The target was a WYL domain-containing protein from Coriobacteriaceae.

Target sequence (residues unprefixed): MEYRQTDGKTRRVHKQYVDVVARILAGGQVVPVTVCWVDGRCFTIDEIVSSTGFGLTVHGIRTATYKVRFGGHATELYLEEQARERPDGSQAHLMRWWVWAFDRTLESERRR

Starting antibody Fv (heavy chain H:, light chain L:, each numbered sequentially): VH: EVQLVESGGGLVKPGGSLRLSCAASGFDFDDYIMHWVRQTPEKRLEWVATISYDGGSTYFPDSVKGRFTISRDNAKNSLYLQMNSLRAEDTAVYYCARARDEESFTISHVPGVWGQGTTVTVSS VL: DIVMTQTPLSLSVTPGQPASISCKSSQRLGNTYGNSRLNWYLQKPGQSPQLLIYYVSKRASGVPDRFSGSGSGTDFTLKISRVEAEDVGVYYCMQDKQIRLTFGGGTKVEIK

The predicted pose of the binder on its target:
Amino acid sequence: MEYRQTDGKTRRVHKQYVDVVARILAGGQVVPVTVCWVDGRCFTIDEIVSSTGFGLTVHGIRTATYKVRFGGHATELYLEEQARERPDGSQAHLMRWWVWAFDRTLESERRR
Amino acid sequence: EVQLVESGGGLVKPGGSLRLSCAASGFDFDDYIMHWVRQTPEKRLEWVATISYDGGSTYFPDSVKGRFTISRDNAKNSLYLQMNSLRAEDTAVYYCARARDEESFTISHVPGVWGQGTTVTVSS
Amino acid sequence: DIVMTQTPLSLSVTPGQPASISCKSSQRLGNTYGNSRLNWYLQKPGQSPQLLIYYVSKRASGVPDRFSGSGSGTDFTLKISRVEAEDVGVYYCMQDKQIRLTFGGGTKVEIK
């Protein structure tokens, strides 16, 4: 189980891959614009507070971190980038976006 | 149990101001996104405002943007709607609404719990 | 803005007979995973709106199984298999694909 401070509260979370519409600027920066959840909801990012750019490649994956607000939440949005070889020997870059998503607190775990 | 009680409605002249309040009880108020939704005399439902858990993000339709402000006081379990520059078309029953609990690990914006409403009449 | 259009505007039904309400959206409410963000509310006379159906077809707690929802893309339907006296009121569809929530114009259901 993973717990994180979000919006001034400690909450139980899990890794959730999401679809993201992004702008790629002329200088190579990747700027996320819209986060679309697997359940059909789409959130325009209200604010990008900060970003790190890509870190070092570890086991073929490098990660960039964005501190963002969307959907009424302050959270971290992660971009993973990995080179993969296609069956024909050419290279593909796999880019995946994920967030910490809240676990729903069950009634038995929270007193009302 | 879970309750939302609106107050502050009344009769006001065009151009006037009103502040609506919503008292919440029976749940952890700071866990939920809150909404104001109004119902016109023609029985149309119109979303009016949304506020994030911490009050840091607010959202409005164009029809009220710049005239209405939403706020919350999590220590007092209270939600507010400040309405300025009121117009005749703002006449409605105003509902305070809490987002529903989701069965999955998703953030919910669906109004699931509604108060009884408070009536605002904007008339000369 | 996503415009929600309901038909019919009103419906008079003999008790025990089926009823059907259509809701059309100005944009697709689904995603590539087939998930659509369409909800139905019932407002009984003198009451606040109550959530009836969410996620197109999921019944809210305590909602009888004579209510069913269906649809995809831009076209959605609420069906009542056998209308009862307690089902009278105004039915609204609502989308939550975006944080800017929009409702249909309502369908009044009466017993004749």

All structures and binding effects were computed, not measured.

The first variant combined H:I107→F with L:D96→A, and weaker binding was computed for it. In the starting design, H:I107 in CDR-H3 lay against H73 and hydrogen-bonded to R41 through its backbone, while L:D96 only grazed R41. Phenylalanine may have been too bulky for the isoleucine's place, but the variant could not be placed reliably on the target.

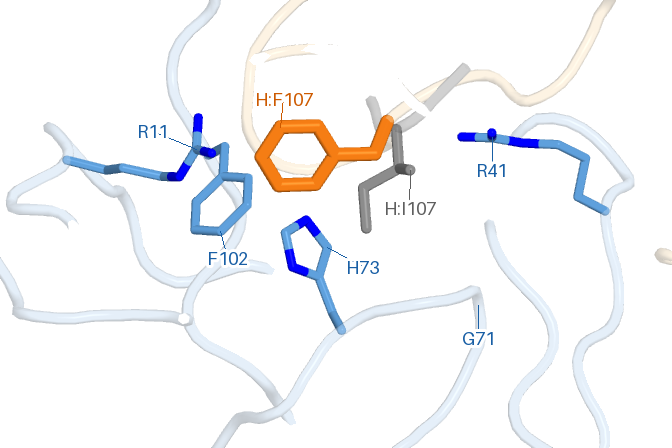
H:I107→F beside R41, G71, H73 and F102, with the old side chain gray, the new one orange and target residues blue. Here and below, any dashes link polar atoms that lie close in one sampled model; the description keeps to bonds found in a majority of the models.

H:G26→L with L:K97→Q yielded a binder predicted to grip the target less firmly than the working design, still the starting Fv. H:G26 had no stable target contact, and L:K97 in CDR-L3 shared a backbone hydrogen bond with C42. Glutamine could in principle keep that bond, so the contacts did not explain the loss, and no dependable model of the new complex emerged.

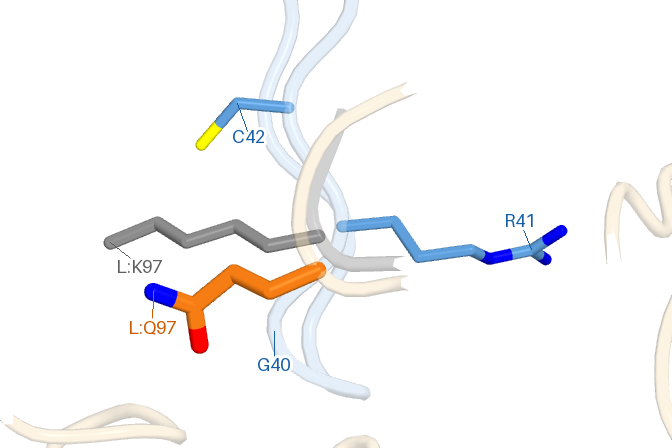
L:K97→Q beside G40, R41 and C42.

With H:F105→S and L:K97→G introduced, predicted affinity fell. The H:F105 ring in CDR-H3 had rested against H14, F102 and D103. Serine offers little packing surface, and glycine could have loosened CDR-L3. Either might have mattered, but the variant's binding position was uncertain.

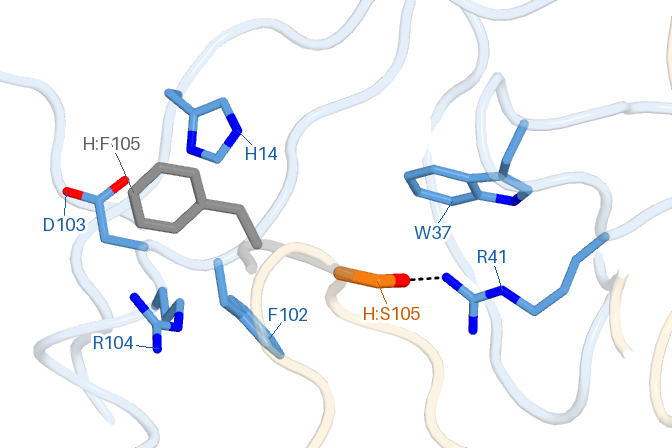
H:F105→S beside H14, W37, F102 and D103.

With H:Y53→G and L:N31→K in place, the binder was expected to bind worse. H:Y53 in CDR-H2 had packed against H73 and hydrogen-bonded to it, while L:N31 in CDR-L1 had bonded to the backbone of W37 and V38 and touched G40. No trustworthy arrangement was found. Glycine removed the ring, and lysine probably could not reproduce asparagine's short-range hydrogen bonds.

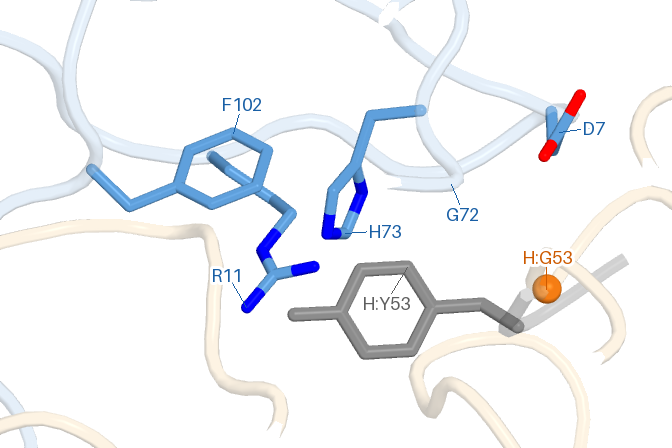
H:Y53→G beside D7, G72, H73 and F102.

For H:Y53→G paired with L:Y33→N, the calculation gave weaker binding. This variant removed the tyrosines that had met H73 and V38, respectively, and its complex could not be modelled with confidence. The mutation shared with the previous variant pointed to H:Y53 as important, although it was never changed alone.

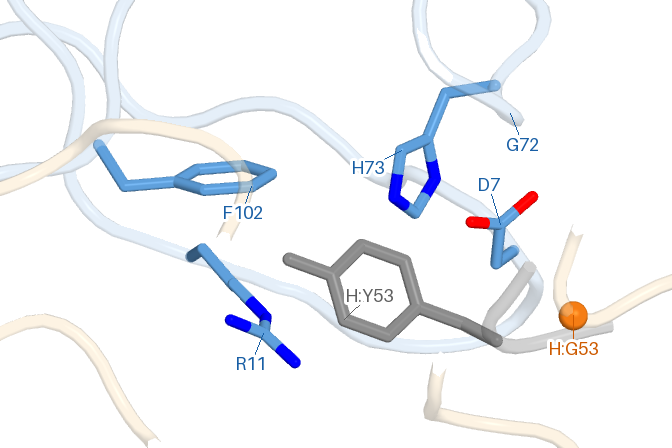
H:Y53→G with D7, R11, G72, H73 and F102 around it.

H:D54→N with H:G56→L, both in CDR-H2, gave a binder predicted to hold the target about as firmly as the working design. H:D54 had formed a salt bridge with R69 but sat near the like-charged D7. Asparagine gave up the bridge and instead packed against D7 and hydrogen-bonded to it, so lost attraction and relieved repulsion may have cancelled. H:L56 only brushed R69, as the glycine had. Neither mutation was kept.

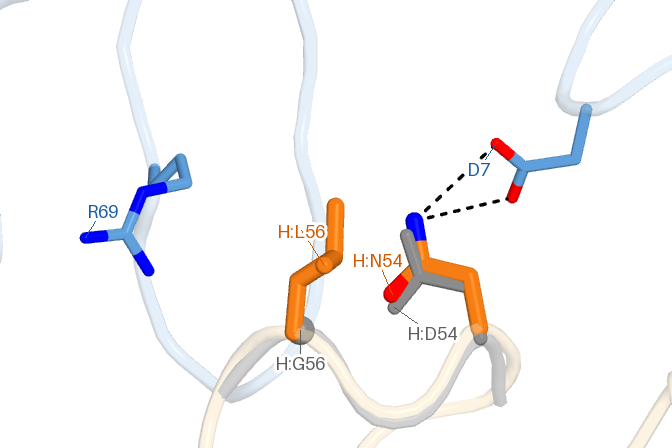
H:D54→N and H:G56→L beside D7 and R69.

After H:D54→T and H:Y59→V were introduced, modelled affinity dropped. H:Y59 had lain against D46 and hydrogen-bonded to both D46 and the G72 backbone, and valine has neither its reach nor its hydroxyl. Because losing the H:D54 charge had been tolerated in the previous variant, the tyrosine was the likelier cause. Without a reliable structure, an effect of threonine could not be excluded.

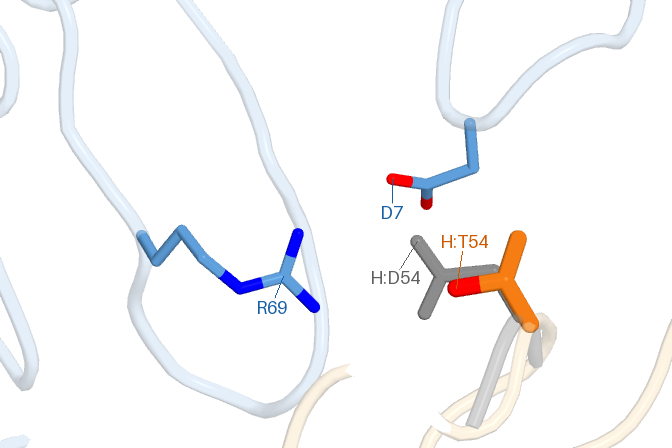
H:D54→T beside D7 and R69.

A binder carrying H:D101→E and H:H109→N, both in CDR-H3, was predicted to bind worse. H:D101 had formed a salt bridge with R104, and H:H109 had packed against F43 and G71 while bonding to the G71 backbone. Glutamate retained the charge at a longer reach, whereas asparagine lacked the ring. Lost packing was a plausible cause, but the modelling did not settle on a binding mode.

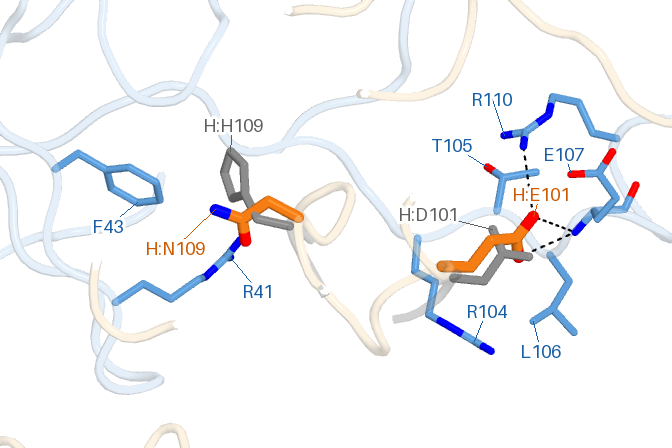
H:D101→E and H:H109→N beside F43, R104, E107 and R110.

For L:Y33→K with L:K97→L, tighter binding was computed. L:L97 packed against R41, in place of the lysine's backbone bond to C42. L:K33 gave up the tyrosine's contact with V38 and found no lasting partner. Elsewhere, H:S52 gained a hydrogen bond to R69 and H:I107 reached W37, while L:N31 lost its bond to W37 and L:R37 its packing against D39 and G40. Leucine may have suited the aliphatic stem of R41 better than a positive lysine did, though neither mutation was tested alone. Both were carried into the working design.

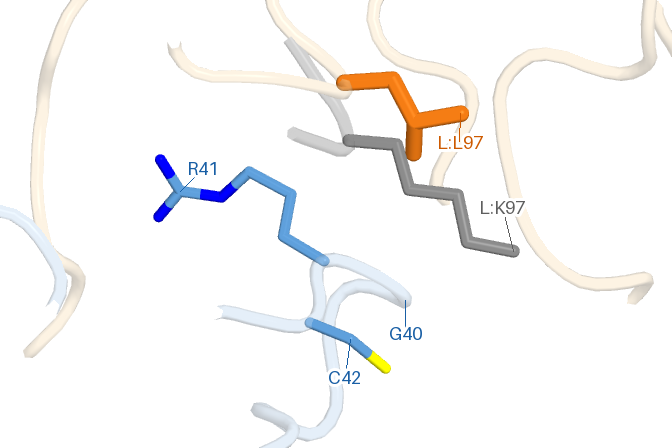
L:K97→L beside G40, R41 and C42.

H:D31→Q with L:R37→E produced a binder predicted to grip far less firmly than the new working design. H:D31 in CDR-H1 had formed salt bridges with K9 and R11, and L:R37 had formed one with D39. The mutations neutralized the first residue and reversed the charge of the second. Any attraction of glutamate to nearby R41 apparently did not compensate, though there was no credible model in which to check.

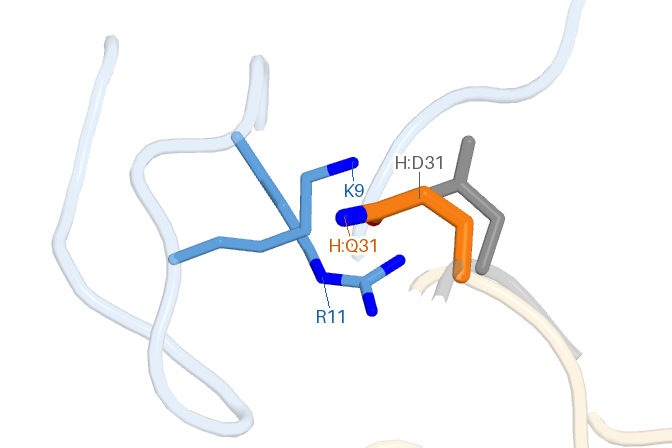
H:D31→Q beside K9 and R11.

With H:Y53→E and H:I107→Y introduced, predicted affinity fell sharply. H:Y53 had packed against D7, G72, H73 and F102, and H:I107 had nestled among W37, F43 and H73. Glutamate would put a negative charge near D7, and tyrosine might crowd the isoleucine's site, as suspected for phenylalanine. The new contacts could not be established.

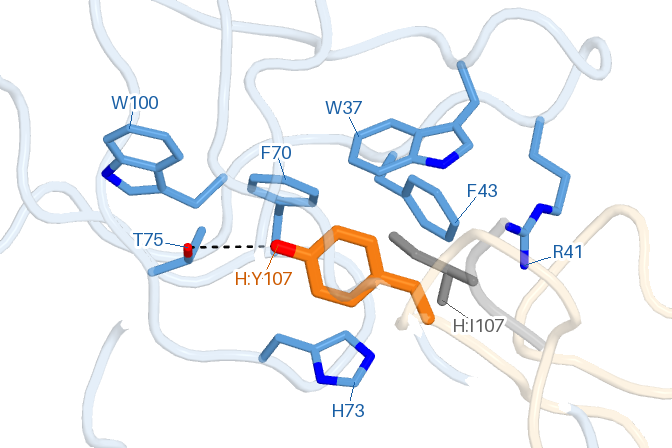
H:I107→Y beside W37, R41, F43 and H73.

With H:D30→L and L:N35→Y in place, the binder was expected to bind worse. H:D30 had packed and formed a salt bridge with K9, and its backbone had bonded to R11. Leucine merely skimmed D7 and R11. L:Y35 made only glancing contact with D39, like the asparagine before it, so the lost charge pair was the likelier cause. Gains elsewhere, including a salt bridge from L:K33 to D19, did not make up the difference.

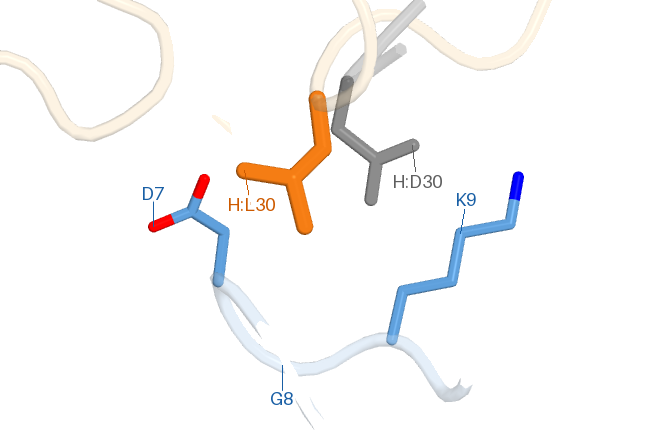
H:D30→L beside D7, G8 and K9.

For L:T32→Y with L:Q98→N, the calculation gave much tighter binding. L:T32 in CDR-L1 had no consistent contact, whereas tyrosine packed against D19 and C36 and hydrogen-bonded to D19. Its neighbours also engaged: L:N31 bonded to the G40 backbone, and L:K33 paired with D19 and lay against G40. L:N98 only grazed C42 and F43, and H:I107 lost contact with F43. The contacts suggested that tyrosine's longer reach extended the interface across these target strands, although its effect was not isolated. Both mutations joined the working design.

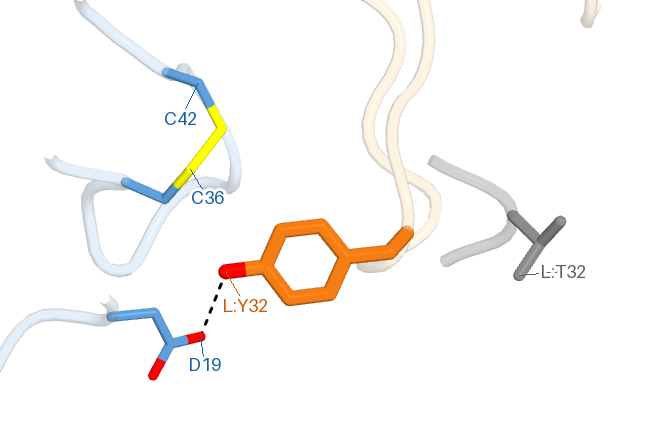
L:T32→Y beside D19, C36 and C42.

H:D30→R with L:Y32→R yielded a binder predicted to hold the target far less firmly than that working design. H:R30 lost the contacts with K9 and R11 and scarcely reached G8, as might be expected of a positive side chain at a positive patch. H:D28 paired with K9 instead. L:R32 made no stable contact despite the negative D19 nearby, suggesting that opposite charge could not replace the tyrosine's fit.

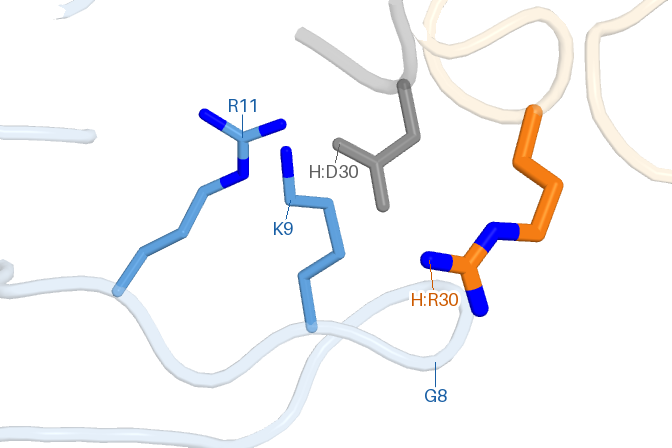
H:D30→R beside G8, K9 and R11.

Once H:Y53→G and H:T106→P were introduced, modelled affinity dropped steeply. Glycine retained only a faint contact with G72 from the tyrosine's broad packing. Proline in CDR-H3 settled against H73 and F102, whereas threonine had only brushed W37 and R104. The binder also shifted, and H:D30 and H:D31 lost their backbone bonds to R11 and R104, respectively. The proline's packing apparently could not stand in for the ring.

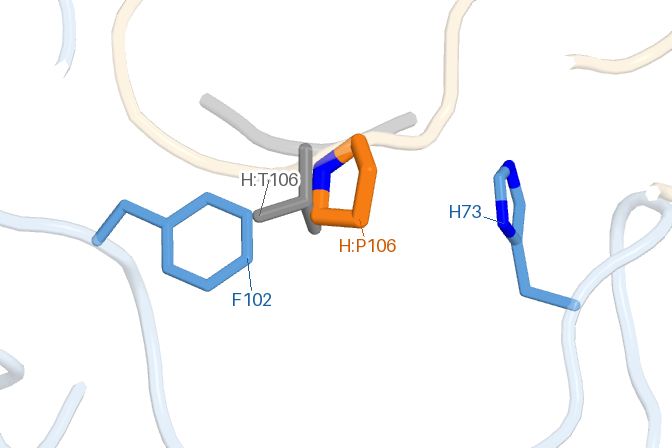
H:T106→P beside H73 and F102.

A binder carrying H:Y53→D and H:T106→P was predicted to bind far worse. Aspartate hydrogen-bonded to H73 but lost the tyrosine's packing. Proline lay against W37 and H73 and bonded to H73 through its backbone, while H:D30 again lost its packing against K9 and its bond to R11. A polar contact thus seemed a poor substitute for the aromatic surface, though proline may have contributed to the loss in both variants that carried it.

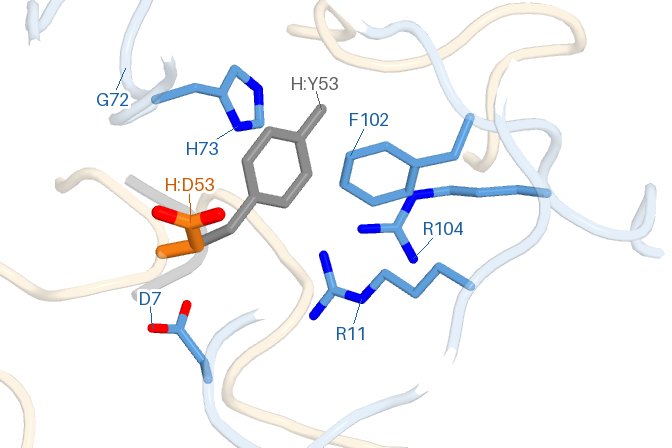
H:Y53→D beside D7, G72, H73 and F102.

The best design overall carried L:T32→Y, L:Y33→K, L:K97→L and L:Q98→N, with the heavy chain unchanged. It was predicted to bind far better than the starting Fv, and its interface was modelled with moderate confidence.

Final sequence: VH: EVQLVESGGGLVKPGGSLRLSCAASGFDFDDYIMHWVRQTPEKRLEWVATISYDGGSTYFPDSVKGRFTISRDNAKNSLYLQMNSLRAEDTAVYYCARARDEESFTISHVPGVWGQGTTVTVSS VL: DIVMTQTPLSLSVTPGQPASISCKSSQRLGNYKGNSRLNWYLQKPGQSPQLLIYYVSKRASGVPDRFSGSGSGTDFTLKISRVEAEDVGVYYCMQDLNIRLTFGGGTKVEIK

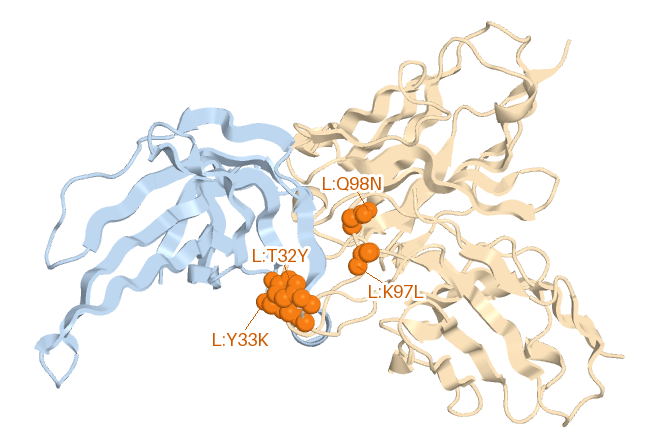
The whole final complex, with the target pale blue, the binder pale orange and side chains that differ from the start as orange spheres.

Because the mutations came in pairs, the preferences at single positions remained inferences. On the heavy chain, the predictions favored acidic H:D30 and H:D31 facing K9 and R11, and an aromatic H:Y53 across G72, H73 and F102. They also favored keeping the ring and hydroxyl of H:Y59 at D46, the aliphatic H:I107 against W37 and H73, and the H:H109 ring against F43 and G71. H:D54 and H:G56 were more forgiving, accepting asparagine and leucine together.

On the light chain, the predictions favored a hydrogen-bonding aromatic, L:Y32, against D19 and C36, and a short amide, L:N31, at the target backbone. Positive L:K33 and L:R37 suited D19 and D39, respectively, and hydrophobic L:L97 suited R41. The changes to avoid for predicted affinity were neutralizing or reversing the charges facing K9, R11 and D39, replacing H:Y53 with glycine or an acid, stripping the ring from H:F105 or L:Y32, and putting a bulky aromatic in place of H:I107.